# Designing an antibody Fv against the SVR1 S4 domain

The target is the S4 RNA-binding domain of SVR1, a putative chloroplast pseudouridine synthase from Arabidopsis thaliana. The antibody's site on it consists mostly of loops, with a few strand residues.

Target sequence: QRLSKVLAAAGVASRRTSEELIFDGKVTVNGILCNTPQTRVDPSRDIIYVNGNRIPKKLPPKVYFALNKP

Starting heavy and light chains: VH: EVQLVESGGGLVQPGGSLRLSCAASGFTVSTNLMNWVRQAPGKGLEWVGQIISGPDSPTTHYAESVKGRFTISRDDSKNSLYLQMNSLKTEDTAVYYCAREERRSGEPSEYWGQGTTVTVSS VL: DIVMTQTPLSLSVTPGQPASISCKSSQSLNHPGTAPSLNWVLQKPGQSPQRLIYEVSNRASGVPDRFSGSGSGTDFTLKISRVEAEDVGVYYCMQMGLLPTFGQGTKLEIK

Modelled complex:
Amino acid sequence: QRLSKVLAAAGVASRRTSEELIFDGKVTVNGILCNTPQTRVDPSRDIIYVNGNRIPKKLPPKVYFALNKP
Amino acid sequence: EVQLVESGGGLVQPGGSLRLSCAASGFTVSTNLMNWVRQAPGKGLEWVGQIISGPDSPTTHYAESVKGRFTISRDDSKNSLYLQMNSLKTEDTAVYYCAREERRSGEPSEYWGQGTTVTVSS
Amino acid sequence: DIVMTQTPLSLSVTPGQPASISCKSSQSLNHPGTAPSLNWVLQKPGQSPQRLIYEVSNRASGVPDRFSGSGSGTDFTLKISRVEAEDVGVYYCMQMGLLPTFGQGTKLEIK
Repeated sequence: QRLSKVLAAAGVASRRTSEELIFDGKVTVNGILCNTPQTRVDPSRDIIYVNGNRIPKKLPPKVYFALNKP
Repeated sequence: EVQLVESGGGLVQPGGSLRLSCAASGFTVSTNLMNWVRQAPGKGLEWVGQIISGPDSPTTHYAESVKGRFTISRDDSKNSLYLQMNSLKTEDTAVYYCAREERRSGEPSEYWGQGTTVTVSS
Repeated sequence: DIVMTQTPLSLSVTPGQPASISCKSSQSLNHPGTAPSLNWVLQKPGQSPQRLIYEVSNRASGVPDRFSGSGSGTDFTLKISRVEAEDVGVYYCMQMGLLPTFGQGTKLEIK
């Protein structure tokens, strides 16, 4: 997924505001600053911080199906 | 095992300069966020600044109290972090720690060195 | 800048008794979609700070379970369920969500 979309899906900010955070050097992926909103990341494996706050990893899809009606 | 060893502290006059070093082992400095934190005698902890890797070159940030006077750098071949301190003031007297802020494993925590003492005095 | 205010600044506790330290931030540390970077460290006499709690309530590896953290928004608490002699030192809260800032510290002593 694109980094900006991951931030928006996590509820951090709108897609546009998430791109601004990334351009402004407020986001790290695995400890490295990322300034490219289209960077591909895996939210289940990659460790993402926004303004020094960590985005929780998503649960595996199997857990989602159990919660949403198998 | 993670270790951070600061060195280079000493006695310096106001207006002088000093360069602190932080040798790291057990992890790679260039893939971690590194902080300098200081503690004046009998006082609490104060963040000084940080260095973090980016896509092209590292980015640094500084506390307002040291901006323009202090510079953080690193030497990746020596796995070492540096703090260049210029235009020193008596209020810069402190124990200086380097600290790693872990952001790679999902269990964020800081690891601290033992500190090195800087005394700025006439 | 986010100001972190600790209370009390000094605490004297009989061994085996509980202790509680408050940390208040000048702005909410609640940010949508993220875990707050509110940490606690202990500086024992003559030593550098050591990690205790990260992200409000998670114990760092090797930290005894008598230490617990809680809170949200602007109000955070560190609790020690049964104080032991080795717990003596200065406790700091700190936030890493903006430019890092520390509380003033709380000195814990055994009486």

All structures and outcomes here come from computer prediction, and none has been measured in an experiment. Numbering is sequential along each chain.

At the start, the heavy chain meets target N30, I32, L33 and Y49, while the light chain engages target G52, N53 and R54. Each variant is built from the working design, the best so far, and compared with it.

## Contacts made by CDR-L3, CDR-H2 and CDR-H3

What does light G97R do in CDR-L3?

Result: A large predicted loss. The glycine grazes target N51 and G52, whereas the variant has no reliable pose. Arginine may be too long for this spot.

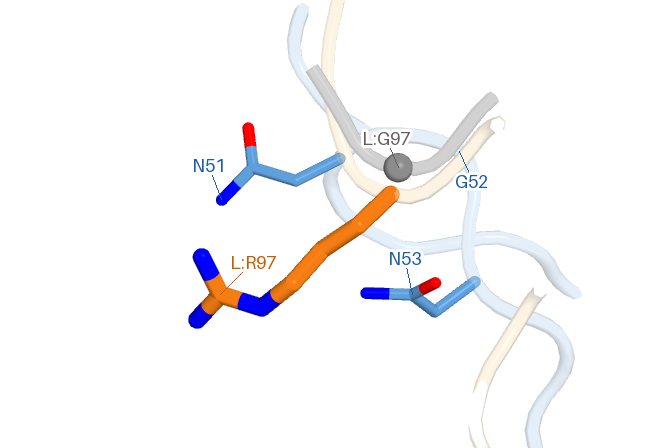
Light G97R overlaid on the earlier pose, with the old side chain gray, the new one orange, and target N51, G52 and N53 blue. In every panel, a dashed line is a polar contact in that particular model; the text counts only contacts that most of the models share.

How do heavy I52L and heavy E102M fare together?

Result: Computed binding goes down sharply. Heavy I52 rests against target L33, and heavy E102 brushes target Y49. The variant cannot be placed with confidence, and either mutation could be responsible.

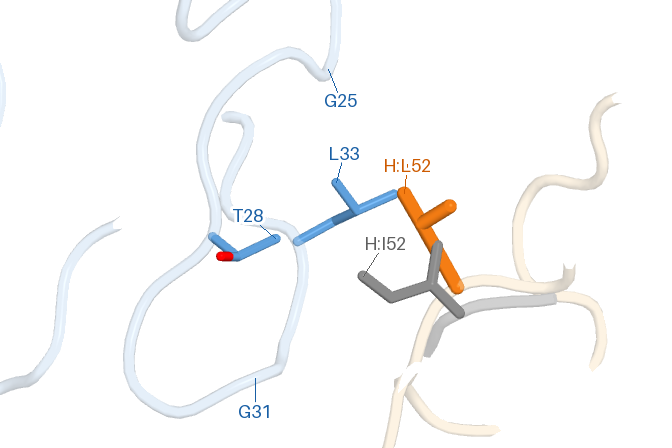
Heavy I52L on the earlier pose, near target T28, G31 and L33.

What follows from heavy S53W in CDR-H2?

Result: It is predicted to be very harmful. The serine lies against target I32 and shares a backbone hydrogen bond with target L33. The new pose is uncertain, but tryptophan's bulk could keep the backbones apart.

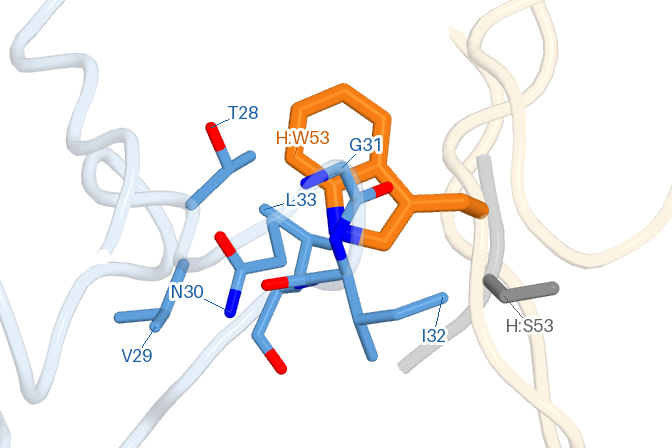
Heavy S53W on the earlier pose, beside target I32 and L33.

What about heavy R103Y in CDR-H3?

Result: The predicted loss is large. The arginine leans on target Y49, and no dependable arrangement emerges with tyrosine. Arginine's reach, flexibility or charge may matter here.

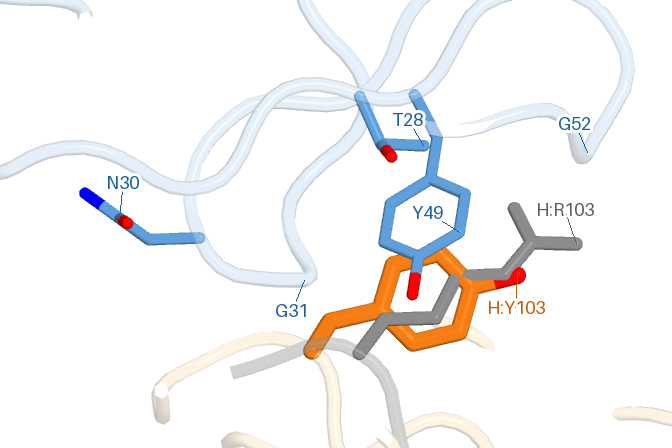
Heavy R103Y with target G31, Y49 and G52.

How does heavy G106M compare?

Result: Computed binding is essentially unchanged, so glycine stays. The glycine skims target I47 and R54, while methionine settles against target I47 and K57. Added contact need not bring a predicted gain.

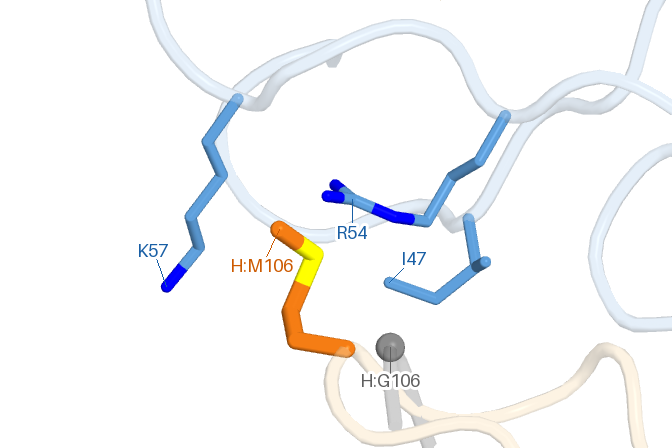
Heavy G106M with target I47, R54 and K57.

## The heavy chain around target L33 and Y49

What happens with heavy T59Y plus heavy S105T?

Result: Computed binding falls steeply. Heavy T59 sits against target L33, and heavy S105 just reaches target I47. Both replacements add bulk, but without a trustworthy pose the cause is unclear.

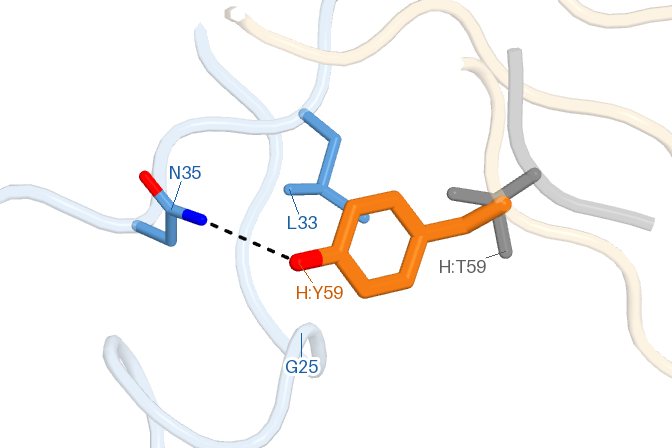
Heavy T59Y with target G25, L33 and N35.

What is the effect of heavy P55L?

Result: A predicted loss. The proline lightly contacts target L33 and N35, and the leucine variant's placement is uncertain. Proline's ring restricts the backbone, which may help shape CDR-H2.

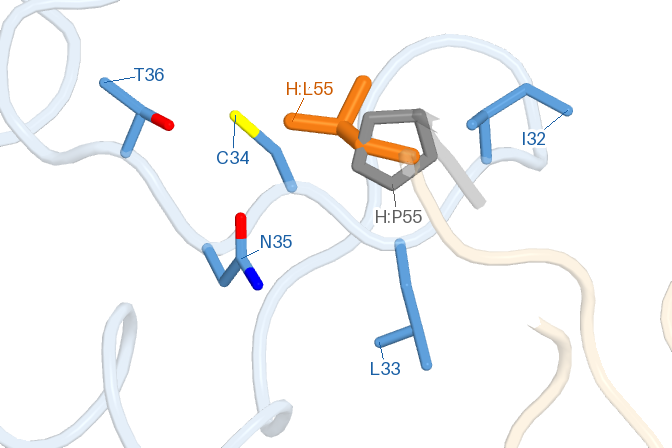
Heavy P55L beside target I32 through T36.

How does heavy G54N combine with heavy R103E?

Result: The pair is predicted to be very harmful. Heavy G54 skirts target I32 and L33, while heavy R103 meets target Y49. The variant adds a side chain, reverses a charge and yields no convincing pose, so the two effects cannot be separated.

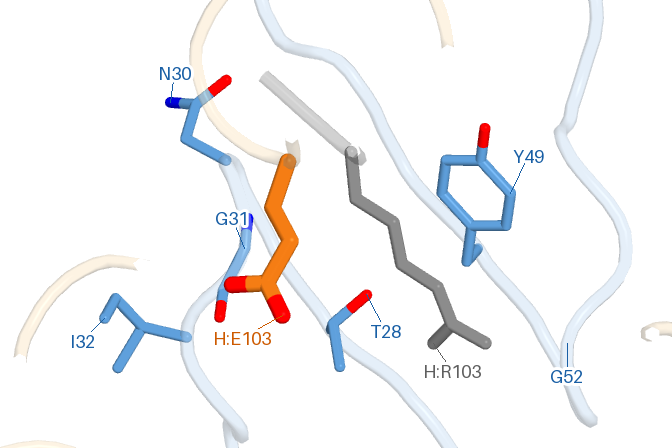
Heavy R103E on the earlier pose, near target G31, I32 and Y49.

What does heavy G54W do?

Result: Computed binding goes far down. Glycine's faint contact with target I32 and L33 gives way to an unresolved interface. The loop may need glycine's small size or backbone freedom.

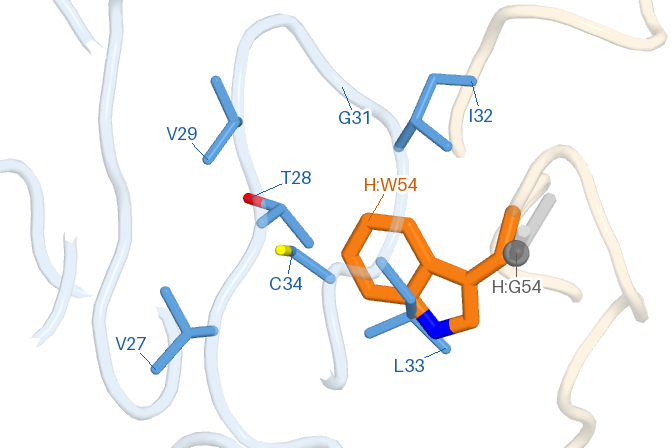
Heavy G54W on the earlier pose, near target T28, I32 and L33.

How does heavy I52T fare?

Result: It brings a large predicted loss. Isoleucine makes a hydrophobic contact with target L33, and the variant has no secure pose. Threonine is also branched but smaller and polar, so it probably covers the leucine poorly.

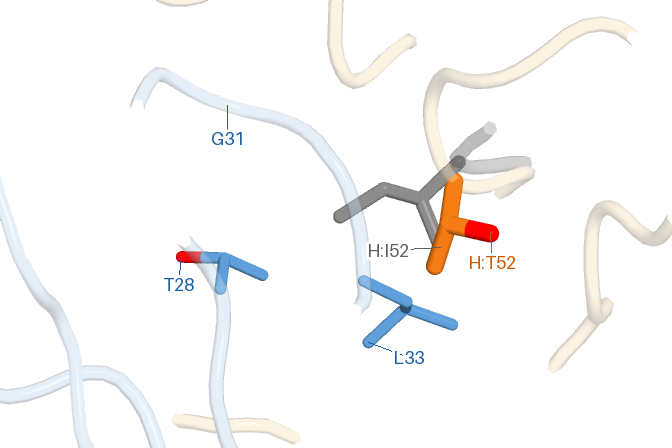
Heavy I52T on the earlier pose, with target T28, G31 and L33.

What if heavy R103E accompanies light S37M?

Result: Computed binding drops greatly. The mutations replace both the arginine against target Y49 and a serine that hydrogen bonds to target G52 and N53. The new contacts cannot be determined, nor can each mutation's share. The starting sequence is still the working design.

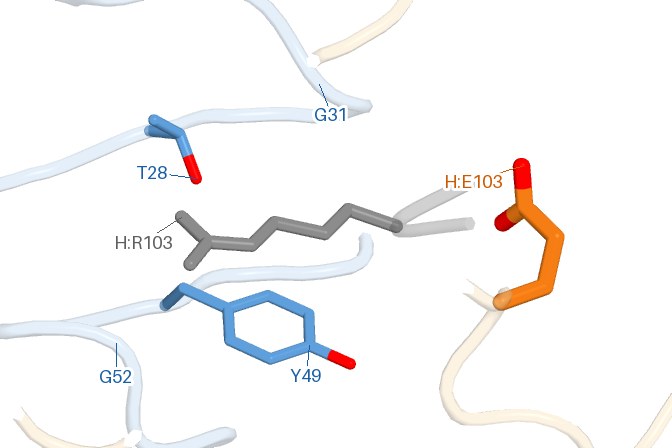
Heavy R103E on the earlier pose, with target T28, G31, Y49 and G52.

## The surface around target R54

What does light A35I do in CDR-L1?

Result: A predicted gain, and it joins the working design. The backbone hydrogen bond to target R54 remains, and isoleucine now reaches target P56. Contact with that nonpolar ring probably explains the benefit.

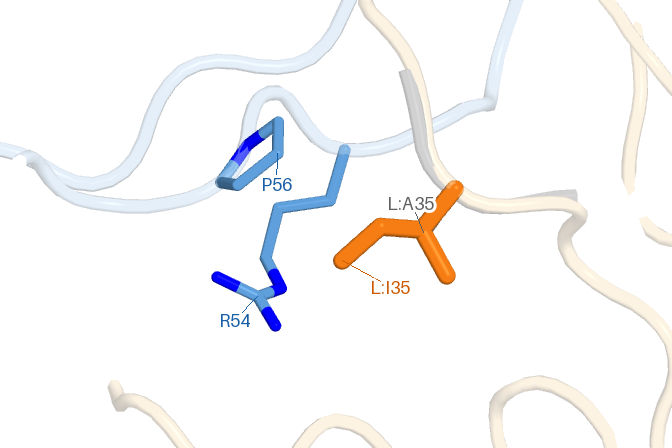
Light A35I with target R54 and P56.

What about heavy G106F?

Result: Computed binding goes up, and the mutation is kept. Where glycine only brushes target I47, phenylalanine nestles against target S44, R45, I47, R54 and K57. Its broad, rigid ring may cover the isoleucine and the hydrocarbon stems of the basic residues more fully than methionine does, although the methionine variant also lacks light A35I.

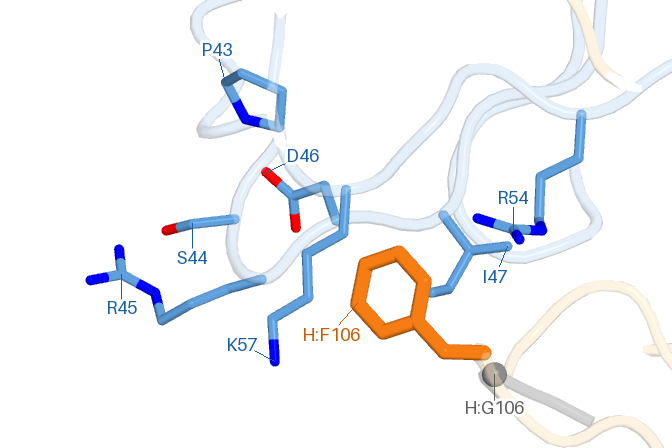
Heavy G106F among target S44, R45, I47, R54 and K57.

## The turn at target N51, G52 and N53

How do light M96S and light G97S fare together?

Result: The pair is predicted to be helpful, and both carry forward. Light position 96 remains in marginal contact with target G52. At light position 97, a glancing contact becomes a backbone hydrogen bond with target G52 and a hydrogen bond to target N53.

Elsewhere, heavy R103 gains a hydrogen bond to the target N51 backbone, and light T34 and the light L29 backbone gain bonds to target N53. Small, polar serine seems to fit where arginine does not, though neither mutation is tested alone.

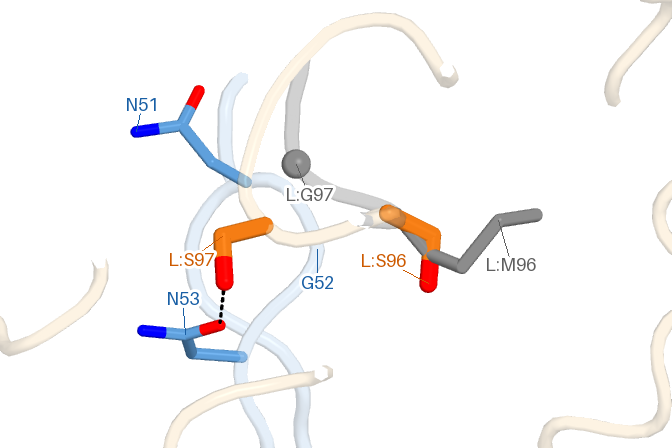
Light G97S and M96S with target N51, G52 and N53.

What happens when heavy R103Y joins light T34V?

Result: A large predicted loss, so neither is kept. Heavy R103 contacts target Y49 and hydrogen bonds to the backbones of target G31 and N51, while light T34 touches and hydrogen bonds to target N53. The variant's pose is unreliable. Valine lacks threonine's hydroxyl, but heavy R103Y alone is predicted to be very harmful in the starting design and may suffice here.

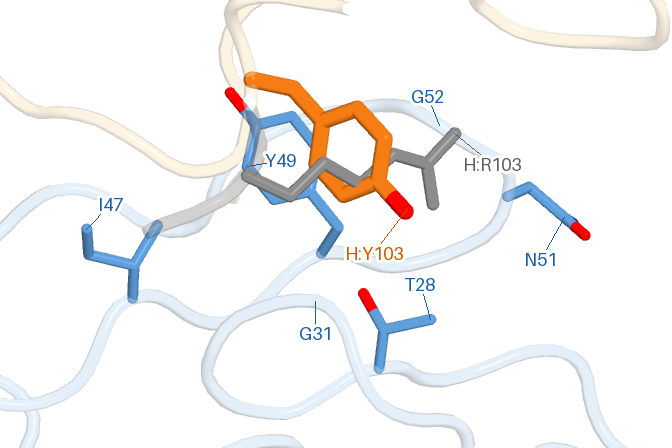
Heavy R103Y with target G31, Y49 and N51.

What is the effect of light S37Q?

Result: Computed binding goes down, and serine stays. Glutamine keeps the backbone's hydrogen bond to target N53 and reaches target Y49, but loses serine's other bonds to target G52 and N53. The longer side chain probably overshoots these close partners.

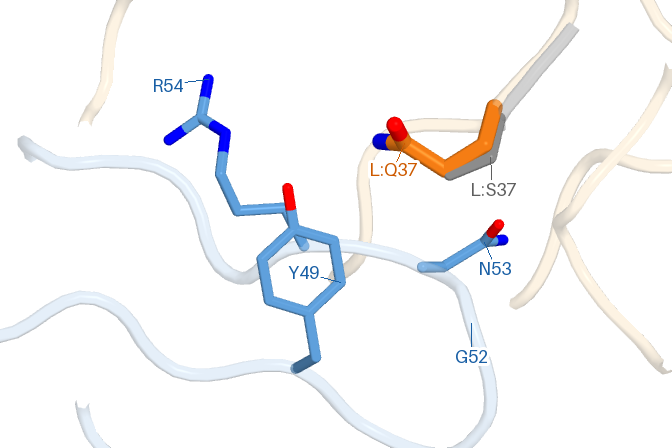
Light S37Q with target Y49, G52, N53 and R54.

## The whole interface

The best design carries heavy G106F with light A35I, M96S and G97S. It shows a large predicted gain over the start, and its interface is modelled with confidence.

Final sequences: VH: EVQLVESGGGLVQPGGSLRLSCAASGFTVSTNLMNWVRQAPGKGLEWVGQIISGPDSPTTHYAESVKGRFTISRDDSKNSLYLQMNSLKTEDTAVYYCAREERRSFEPSEYWGQGTTVTVSS VL: DIVMTQTPLSLSVTPGQPASISCKSSQSLNHPGTIPSLNWVLQKPGQSPQRLIYEVSNRASGVPDRFSGSGSGTDFTLKISRVEAEDVGVYYCMQSSLLPTFGQGTKLEIK

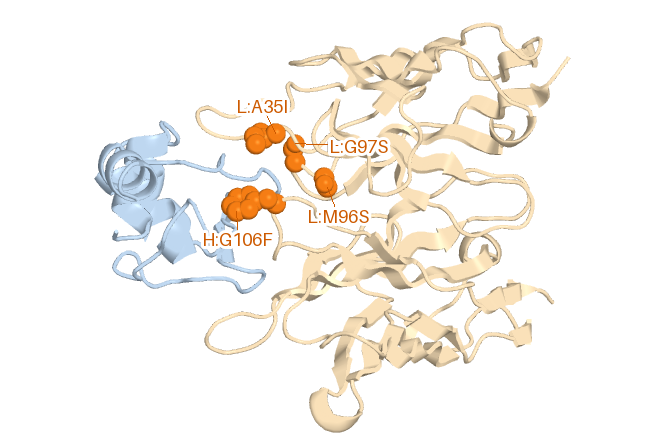
The final complex, with the target pale blue, the binder pale orange and side chains that differ from the start as orange spheres.

Along target L33, the predictions favor hydrophobic heavy I52, small residues at heavy S53 and G54, and proline at heavy P55. They favor arginine at heavy R103 against target Y49, an aromatic ring at heavy F106 beside target I47, and nonpolar light I35 against target P56.

Around target G52 and N53, the preferred design uses short, hydrogen-bonding residues at light T34, S37 and S97, while acidic light E55 forms a salt bridge with target R54.

The predictions argue against tryptophan at heavy positions 53 and 54, threonine at heavy 52, leucine at heavy 55, tyrosine at heavy 103, and long side chains at light 37 and 97.